Researcher: The target is a DUF86 domain-containing protein from Pseudorhizobium.

Target sequence: MNDRLQLYLEQMEKAAREACEFTHGRDYEAFINDTRTQKAVGMTLIILGEGVTRLERDYPAVVRDHPEIEWQQIIGMRDRAARGYLTLDMNIIWETVQSSIPDLLDRLQTLRHWRRQGE

Starting nanobody, numbered sequentially: EVQLVESGGGLVQAGDSLRLSCTASGRTISTKPVAWFRQAPGKEREFVSVIYQSHGSTDYADSVRGRFSISADSAKNTVYLQMNSLKPEDTAVYYCAVWGLFRTIPPNSEERYGHWGQGTQVTVSS

Folding the sequences together gives this model.
Amino acid sequence: MNDRLQLYLEQMEKAAREACEFTHGRDYEAFINDTRTQKAVGMTLIILGEGVTRLERDYPAVVRDHPEIEWQQIIGMRDRAARGYLTLDMNIIWETVQSSIPDLLDRLQTLRHWRRQGE
Amino acid sequence: EVQLVESGGGLVQAGDSLRLSCTASGRTISTKPVAWFRQAPGKEREFVSVIYQSHGSTDYADSVRGRFSISADSAKNTVYLQMNSLKPEDTAVYYCAVWGLFRTIPPNSEERYGHWGQGTQVTVSS
């Protein structure tokens, strides 16, 4: 039970870290002109949001107990990316990778620490 | 939590300039998009300007483009709105707002922003 929760959280962290890795060493101008990297980042964000959907389905108490993470906004981001990639504003996707993802990674690490200790 | 405080509002005459400040306390906003909105009496709150601090891009409502300029000082955790050539129709309460994480929606939508300041009054007399 707790091992499955940790796996879900690890998979979410992996997707989030890949978004950072795919943009590492690139400035905004490089990103906005690199359709391949944009699509790779878009896919990692979709995978991340799917991970949140699975977590909410299988571990709703974890989602409910950790409102510091904007779970529904992450799901909404996945939906917008999956439905409307061609209309997706790359300005806000860049900001998501530069700001939202690091914040989420910090909060996920804290969440995993507390859930292990609470076993 | 982040708290946002606007300042610099006041009463001025048409043609004057004012500079508004939005200072954050608690968490830093220096890596997040910040916007200004305004609300005239009896009207809905409307978008004025946004700055994307991670790369410096800015955008403006058509009604203020060329007259207003948004900027940031990350060391002071502060965003500014320089308002030049003020008109009576610029009279409003001005609010700053910081992006709610993962809210990948248009910048002129209020729902994009997770925290709002209390507002500062700007009054432009003819």

Modeller: All structures and binding changes here are computed predictions, not measurements.

Researcher: The first trial puts asparagine in place of the nanobody's Ser57, in CDR2, which grazes the target's Tyr28 and Asn91. What's the predicted effect on binding?

Modeller: Negative. Asparagine only brushes Tyr28, and the nanobody's Tyr52, Ile105 and Arg112 lose packing. The larger side chain may shift the fit.

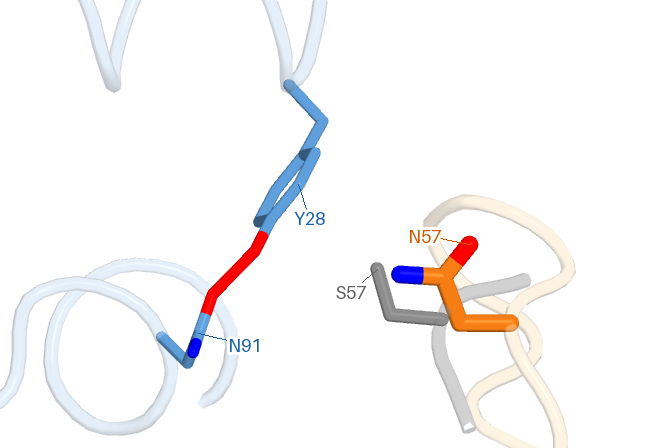
Asparagine in place of Ser57 near target Tyr28 and Asn91, with the old side chain gray, the new orange and target residues blue. These views use one predicted model apiece and draw its polar contacts as dashes; the text goes by what most predictions agree on, which may be fewer bonds.

Researcher: In CDR3, Leu101 rests against the target's Ser100 and Asp103, while Thr104 lies against its Met77 and Ile92 and hydrogen-bonds to its Arg80. Do threonine in place of Leu101 and glutamate in place of Thr104 help or hurt?

Modeller: They hurt badly in the prediction, leaving no reliable binding pose. Lost leucine packing or a charge beside hydrophobic residues could be responsible.

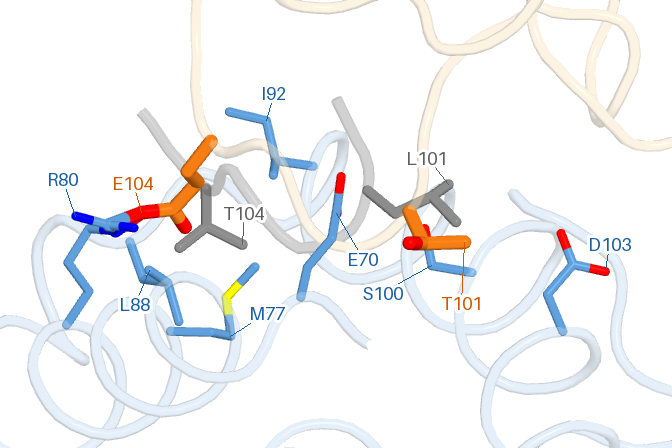
Threonine at 101 and glutamate at 104, with target Met77, Arg80, Ile92 and Ser100.

Researcher: What's the likely effect of glycine in place of Arg103 and serine in place of Ile105? The arginine salt-bridges to the target's Glu70 and touches its Gln73; the isoleucine leans on its Arg80.

Modeller: Likely a loss in binding. Both replacements merely skim the target. The nanobody's Leu101 gains backbone hydrogen bonds, but these apparently cannot offset the lost salt bridge, packing and other hydrogen bonds.

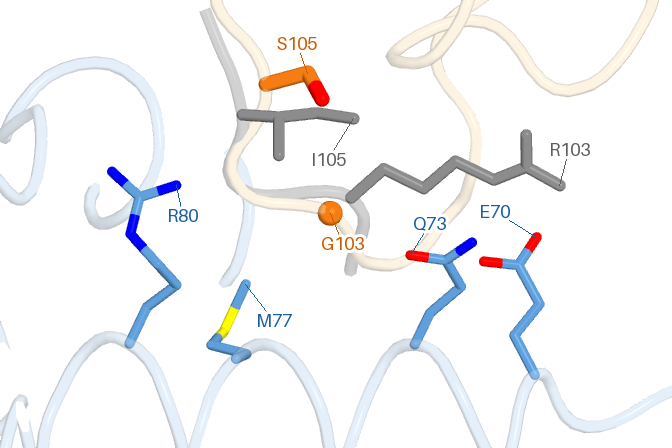
Glycine at 103 and serine at 105, with target Glu70, Gln73 and Arg80.

Researcher: Rate aspartate in place of Gly100, a CDR3 residue just reaching the target's Glu70.

Modeller: Very harmful, most likely, with no convincing pose. Aspartate may repel Glu70, or the loop may need glycine's flexibility.

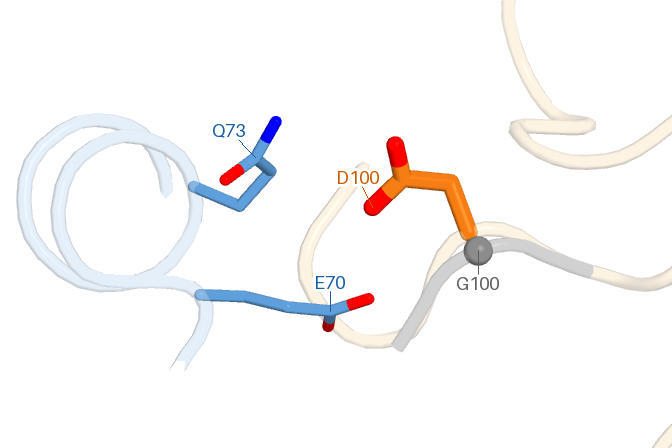
Aspartate at 100, with target Glu70 and Gln73.

Researcher: Would I regret ordering glycine in place of Ser57 with lysine in place of Arg112? The serine grazes the target's Tyr28 and Asn91, and the arginine lies against its Ile92.

Modeller: Probably; predicted binding gets worse. Glycine makes no lasting contact, lysine hardly reaches Ile92, and the nanobody's Trp99 leaves the target's Thr96. Either change could have loosened the fit.

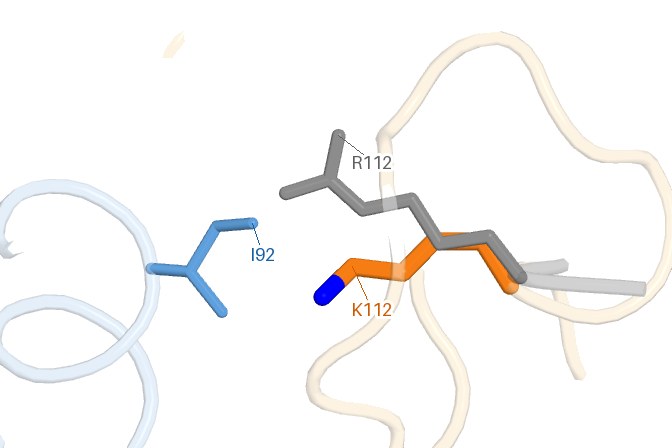
Lysine at 112, with target Ile92.

Researcher: In CDR1, Lys32 brushes the target's Glu95 and Ser99, and Pro33 sits against that Glu95. What's the predicted effect of arginine in place of Lys32 and alanine in place of Pro33?

Modeller: Positive, so this becomes the parent sequence. Both new residues touch only lightly. The nanobody's Glu1 gains a salt bridge to the target's Arg107, but its Ser54 and His55 lose hydrogen bonds to Glu95, and its Arg103 loses the Glu70 bridge. These contacts don't readily explain the gain.

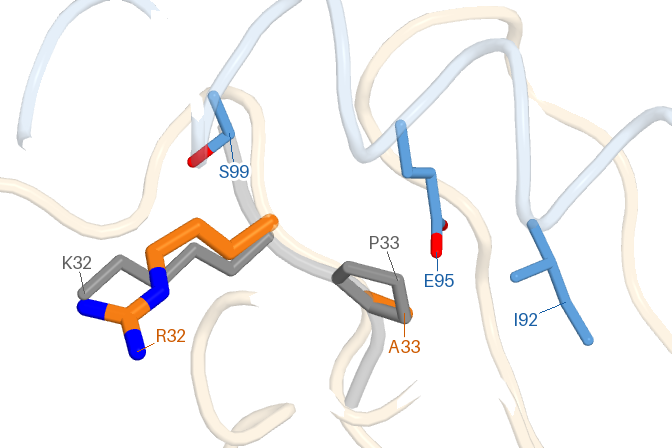
Arginine at 32 and alanine at 33, with target Glu95 and Ser99.

Researcher: Do phenylalanine in place of Trp99 and aspartate in place of Asn108 help or hurt? In CDR3, the tryptophan covers the target's Glu95 and Thr96, while the asparagine has no stable contact.

Modeller: They help, by prediction, and both join the parent sequence. Phenylalanine keeps the Glu95 contact, and aspartate stays off the target. The nanobody's Ser57 gains a hydrogen bond to the target's Asn91, while the Glu1 bridge goes. A smaller ring may settle better, though either change could be responsible.

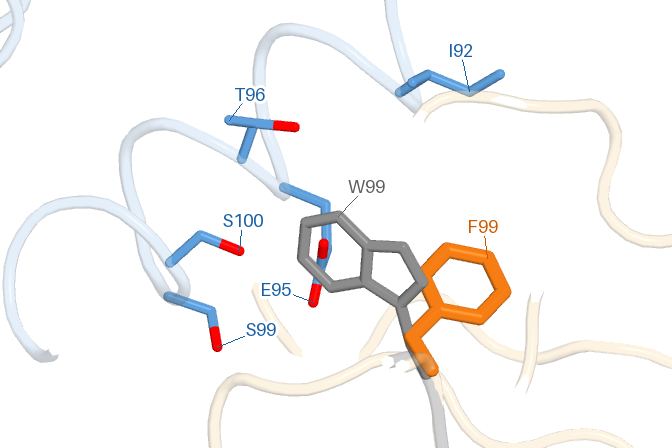
Phenylalanine at 99, with target Ile92, Glu95 and Thr96.

Researcher: What's the likely effect of aspartate in place of Ser57, now bonded to the target's Asn91, and valine in place of Phe99, which rests on its Glu95?

Modeller: Likely no real change, so the parent sequence stays. Both contacts fade, while the nanobody's Thr31 gains a hydrogen bond to the target's Ser99 and its Arg112 regains the target's Ile92. Gains and losses may cancel.

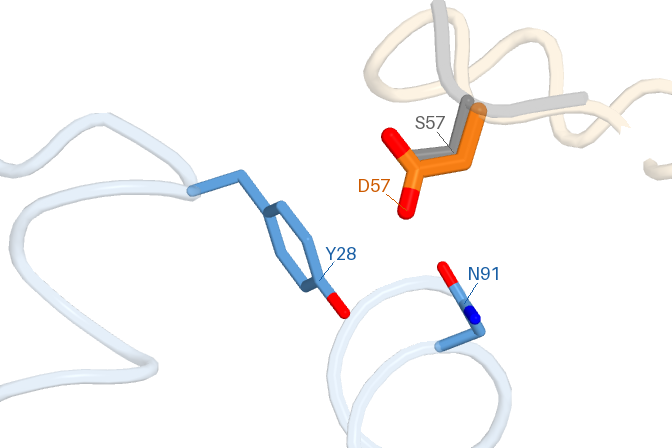
Aspartate at 57, with target Tyr28 and Asn91.

Researcher: Rate valine in place of Ser54, which sits in CDR2 against the target's Gln98.

Modeller: Harmful, most likely. Valine still meets Gln98, but the nanobody's His55 loses its packing against the target's Asn91, and Ser57 its hydrogen bond there. The branched side chain may displace the loop.

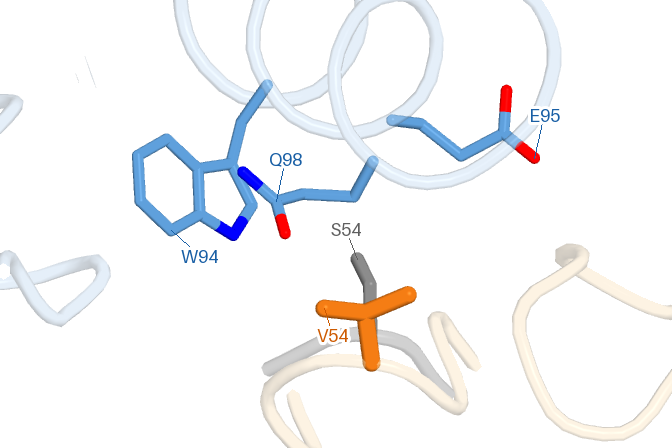
Valine at 54, with target Trp94, Glu95 and Gln98.

Researcher: CDR3's Phe102 nestles among the target's Gln73, Ile74, Met77, Thr96, Ser100, Ile101 and Leu104, its backbone hydrogen-bonded to Ser100. Would I regret ordering leucine in place of Phe102?

Modeller: Probably; predicted binding gets far worse, and no dependable pose emerges. Leucine is hydrophobic too, so this pocket seems to need the size and flat shape of the phenyl ring.

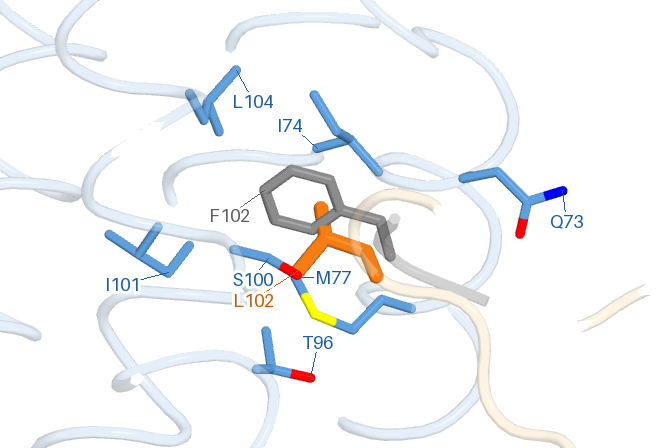
Leucine at 102, with target Ile74, Met77, Ile101 and Leu104.

Researcher: And the predicted effect of that same change with leucine in place of Ser54, beside the target's Gln98?

Modeller: Strongly negative, again without a credible pose. The change at 102 does that alone, so this says little about position 54.

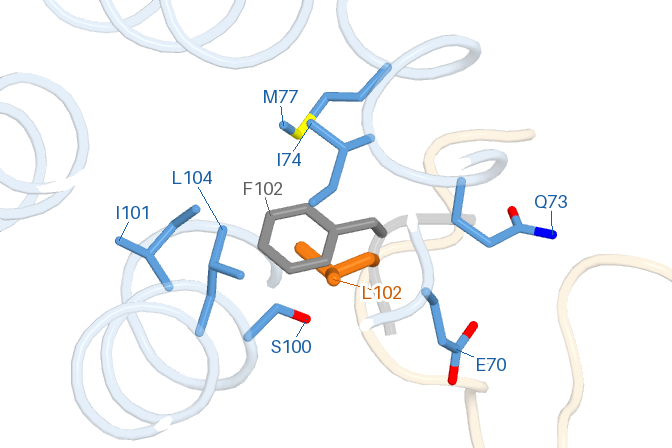
Leucine at 102, with target Gln73, Ile74, Met77 and Ser100.

Researcher: Do leucine in place of His55 and glutamate in place of Thr104 help or hurt? The histidine contacts the target's Tyr28 and Trp94 and hydrogen-bonds to its Asn91. The threonine touches its Met77, Leu86 and Ile92, with a backbone bond to Arg80.

Modeller: They're predicted to hurt severely, with no trustworthy pose. Leucine cannot supply histidine's side-chain hydrogen bond, and glutamate puts charge on a greasy patch. Glutamate here has now featured in two large losses, though never alone.

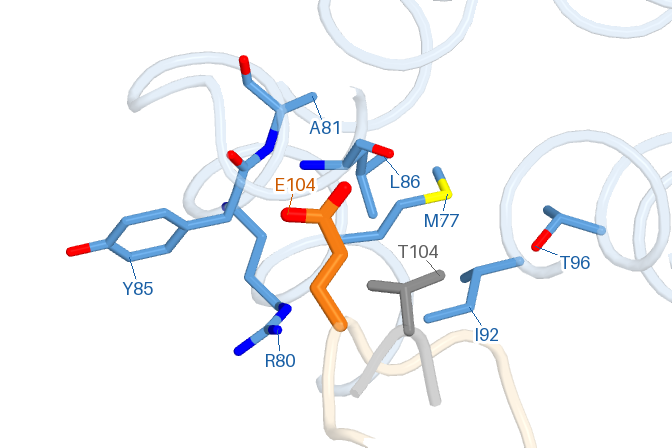
Glutamate at 104, laid onto the earlier design's pose, with target Met77, Arg80, Leu86 and Ile92.

Researcher: What's the likely effect of serine in place of Phe99, which lies against the target's Glu95?

Modeller: Likely a gain in binding, and it enters the parent sequence. Serine hydrogen-bonds to Glu95. The nanobody's Thr31 bonds to the target's Ser99 and its Arg112 meets the target's Ile92, though its Tyr52 and Ile105 lose some packing. A small hydroxyl probably suits the carboxylate better than a nonpolar ring does.

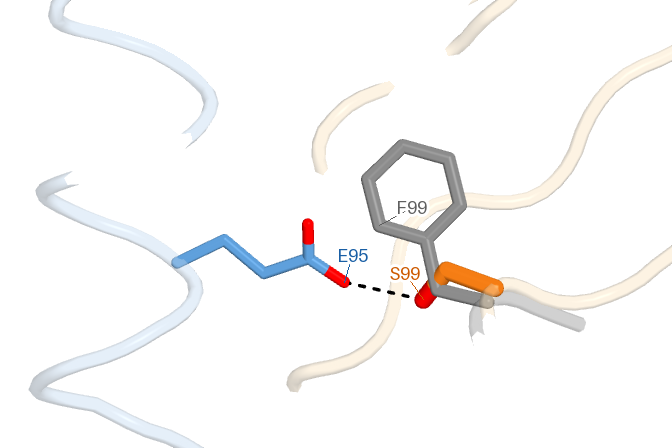
Serine at 99, with target Glu95.

Researcher: Rate serine in place of Thr31, which bonds to the target's Ser99, together with tryptophan in place of the pocket-filling Phe102.

Modeller: Very harmful, most likely. Serine still touches but loses the hydrogen bond. Tryptophan keeps the pocket contacts and also reaches the target's Leu48 and Glu70. Extra contact needn't mean a better fit: the bigger ring may crowd the pocket, although the lost bond could contribute.

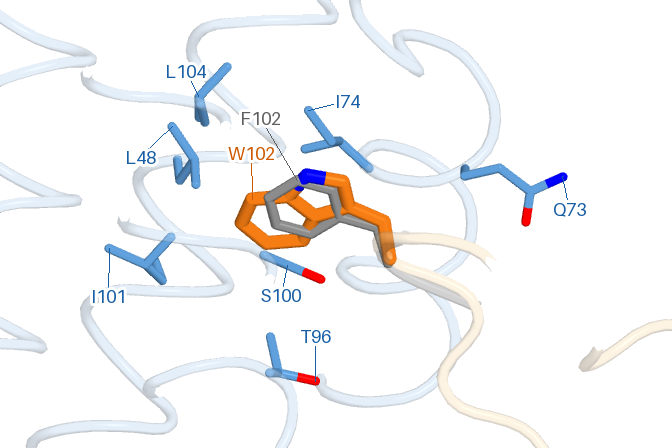
Tryptophan at 102, with target Leu48, Ile74, Ile101 and Leu104.

Researcher: Would I regret ordering histidine in place of Ser99 and lysine in place of Arg112? The serine hydrogen-bonds to the target's Glu95; the arginine salt-bridges to it and touches the target's Ile92.

Modeller: Probably; predicted binding gets worse. Both bonds to Glu95 survive, and the nanobody's Tyr52 and Ile105 regain packing, but lysine loses Ile92. That loss, or histidine's bulk, may be the cost.

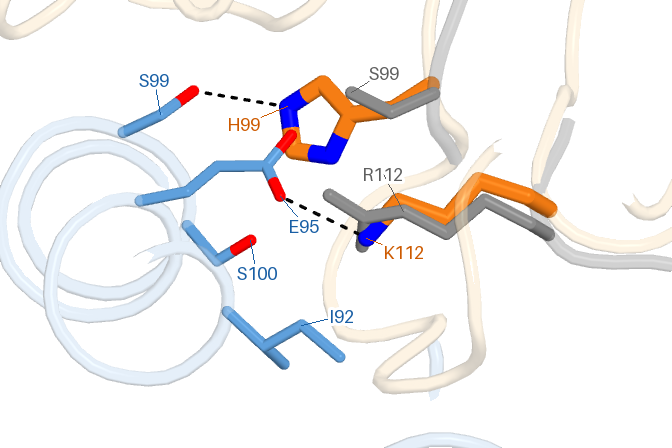
Histidine at 99 and lysine at 112, with target Ile92 and Glu95.

Researcher: CDR1's Arg27 sits near the target's like-charged Arg107, and Leu101 rests on the target's Ser100 and Asp103. What's the predicted effect of glutamate in place of Arg27 and phenylalanine in place of Leu101?

Modeller: Neutral, so neither is kept. Glutamate removes the like-charge pairing but finds no steady partner. Phenylalanine keeps leucine's contacts and adds the target's Ser99, while the nanobody's Arg112 slips off the target's Ile92. The ring appears tolerated in this pairing.

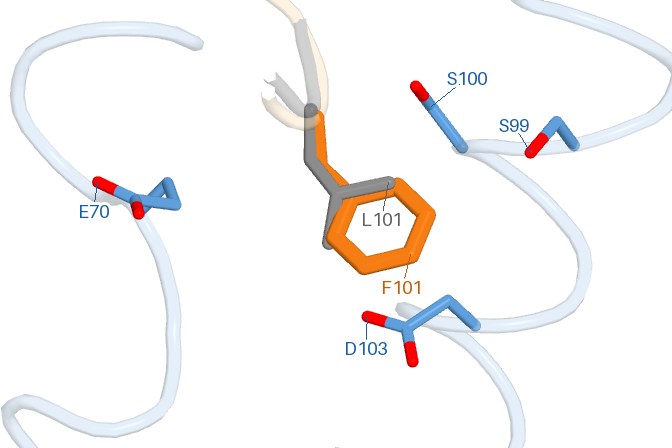
Phenylalanine at 101, with target Ser99, Ser100 and Asp103.

Researcher: Do serine in place of that same Leu101 and histidine in place of Phe102, in the pocket, help or hurt?

Modeller: They hurt greatly in the model, which finds no secure pose. Both trade hydrophobic side chains for smaller polar ones, plausibly weakening the loop's anchor.

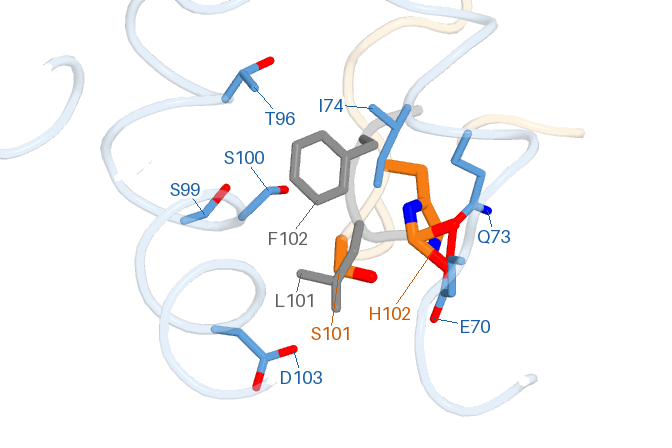
Serine at 101 and histidine at 102, with target Ile74, Ser100 and Asp103.

Researcher: What's the likely effect of tyrosine in place of both Leu101, against the target's Ser100 and Asp103, and Arg103, against its Gln73?

Modeller: Likely a large loss in binding, with no well-defined pose. Since phenylalanine seemed tolerated at 101, suspicion falls on the added hydroxyl or on replacing the flexible, positive arginine near the target's Glu70.

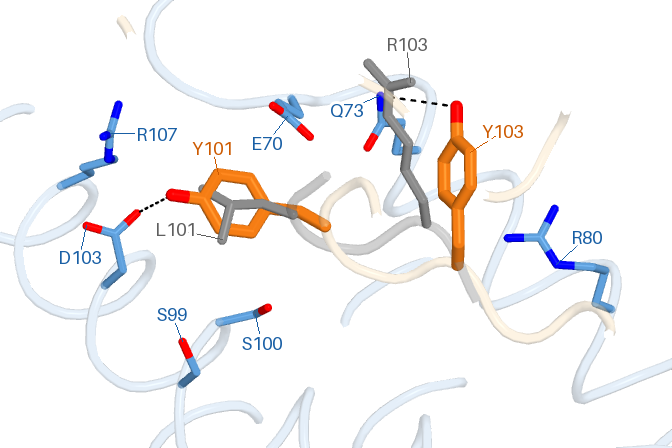
Tyrosines at 101 and 103, with target Glu70, Gln73, Ser100 and Asp103.

Researcher: Which design comes out best, and what does this target want?

Modeller: The best carries Arg32, Ala33, Ser99 and Asp108. It is predicted to bind far better than the start, with a confidently modelled interface.

Final sequence: EVQLVESGGGLVQAGDSLRLSCTASGRTISTRAVAWFRQAPGKEREFVSVIYQSHGSTDYADSVRGRFSISADSAKNTVYLQMNSLKPEDTAVYYCAVSGLFRTIPPDSEERYGHWGQGTQVTVSS

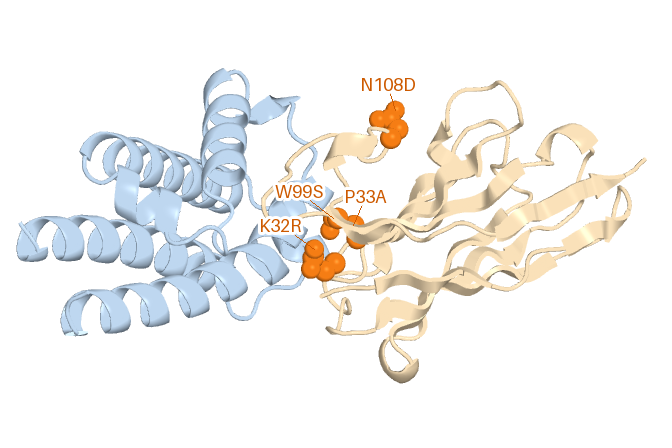
The final complex, target pale blue and nanobody pale orange, with side chains that differ from the start as orange spheres.

Modeller: The predictions favor phenylalanine at nanobody position 102, in the pocket lined by the target's Ile74, Met77, Ile101 and Leu104. Around it, they favor Gly100, a hydrophobic residue at 101, Arg103, and Thr104 against the target's Met77 and Arg80. The target's Glu95 appears to suit a small hydrogen-bonding serine at 99 and arginine at 112, which also reaches the target's Ile92. In CDR2, they favor small serines at 54 and 57 flanking His55, with His55 and Ser57 bonding to the target's Asn91.

They disfavor aspartate at 100, leucine at 102, valine at 54 and asparagine at 57. On evidence from paired changes only, they also argue against glutamate at 104, lysine at 112, polar residues at 101, and larger or more polar rings at 102.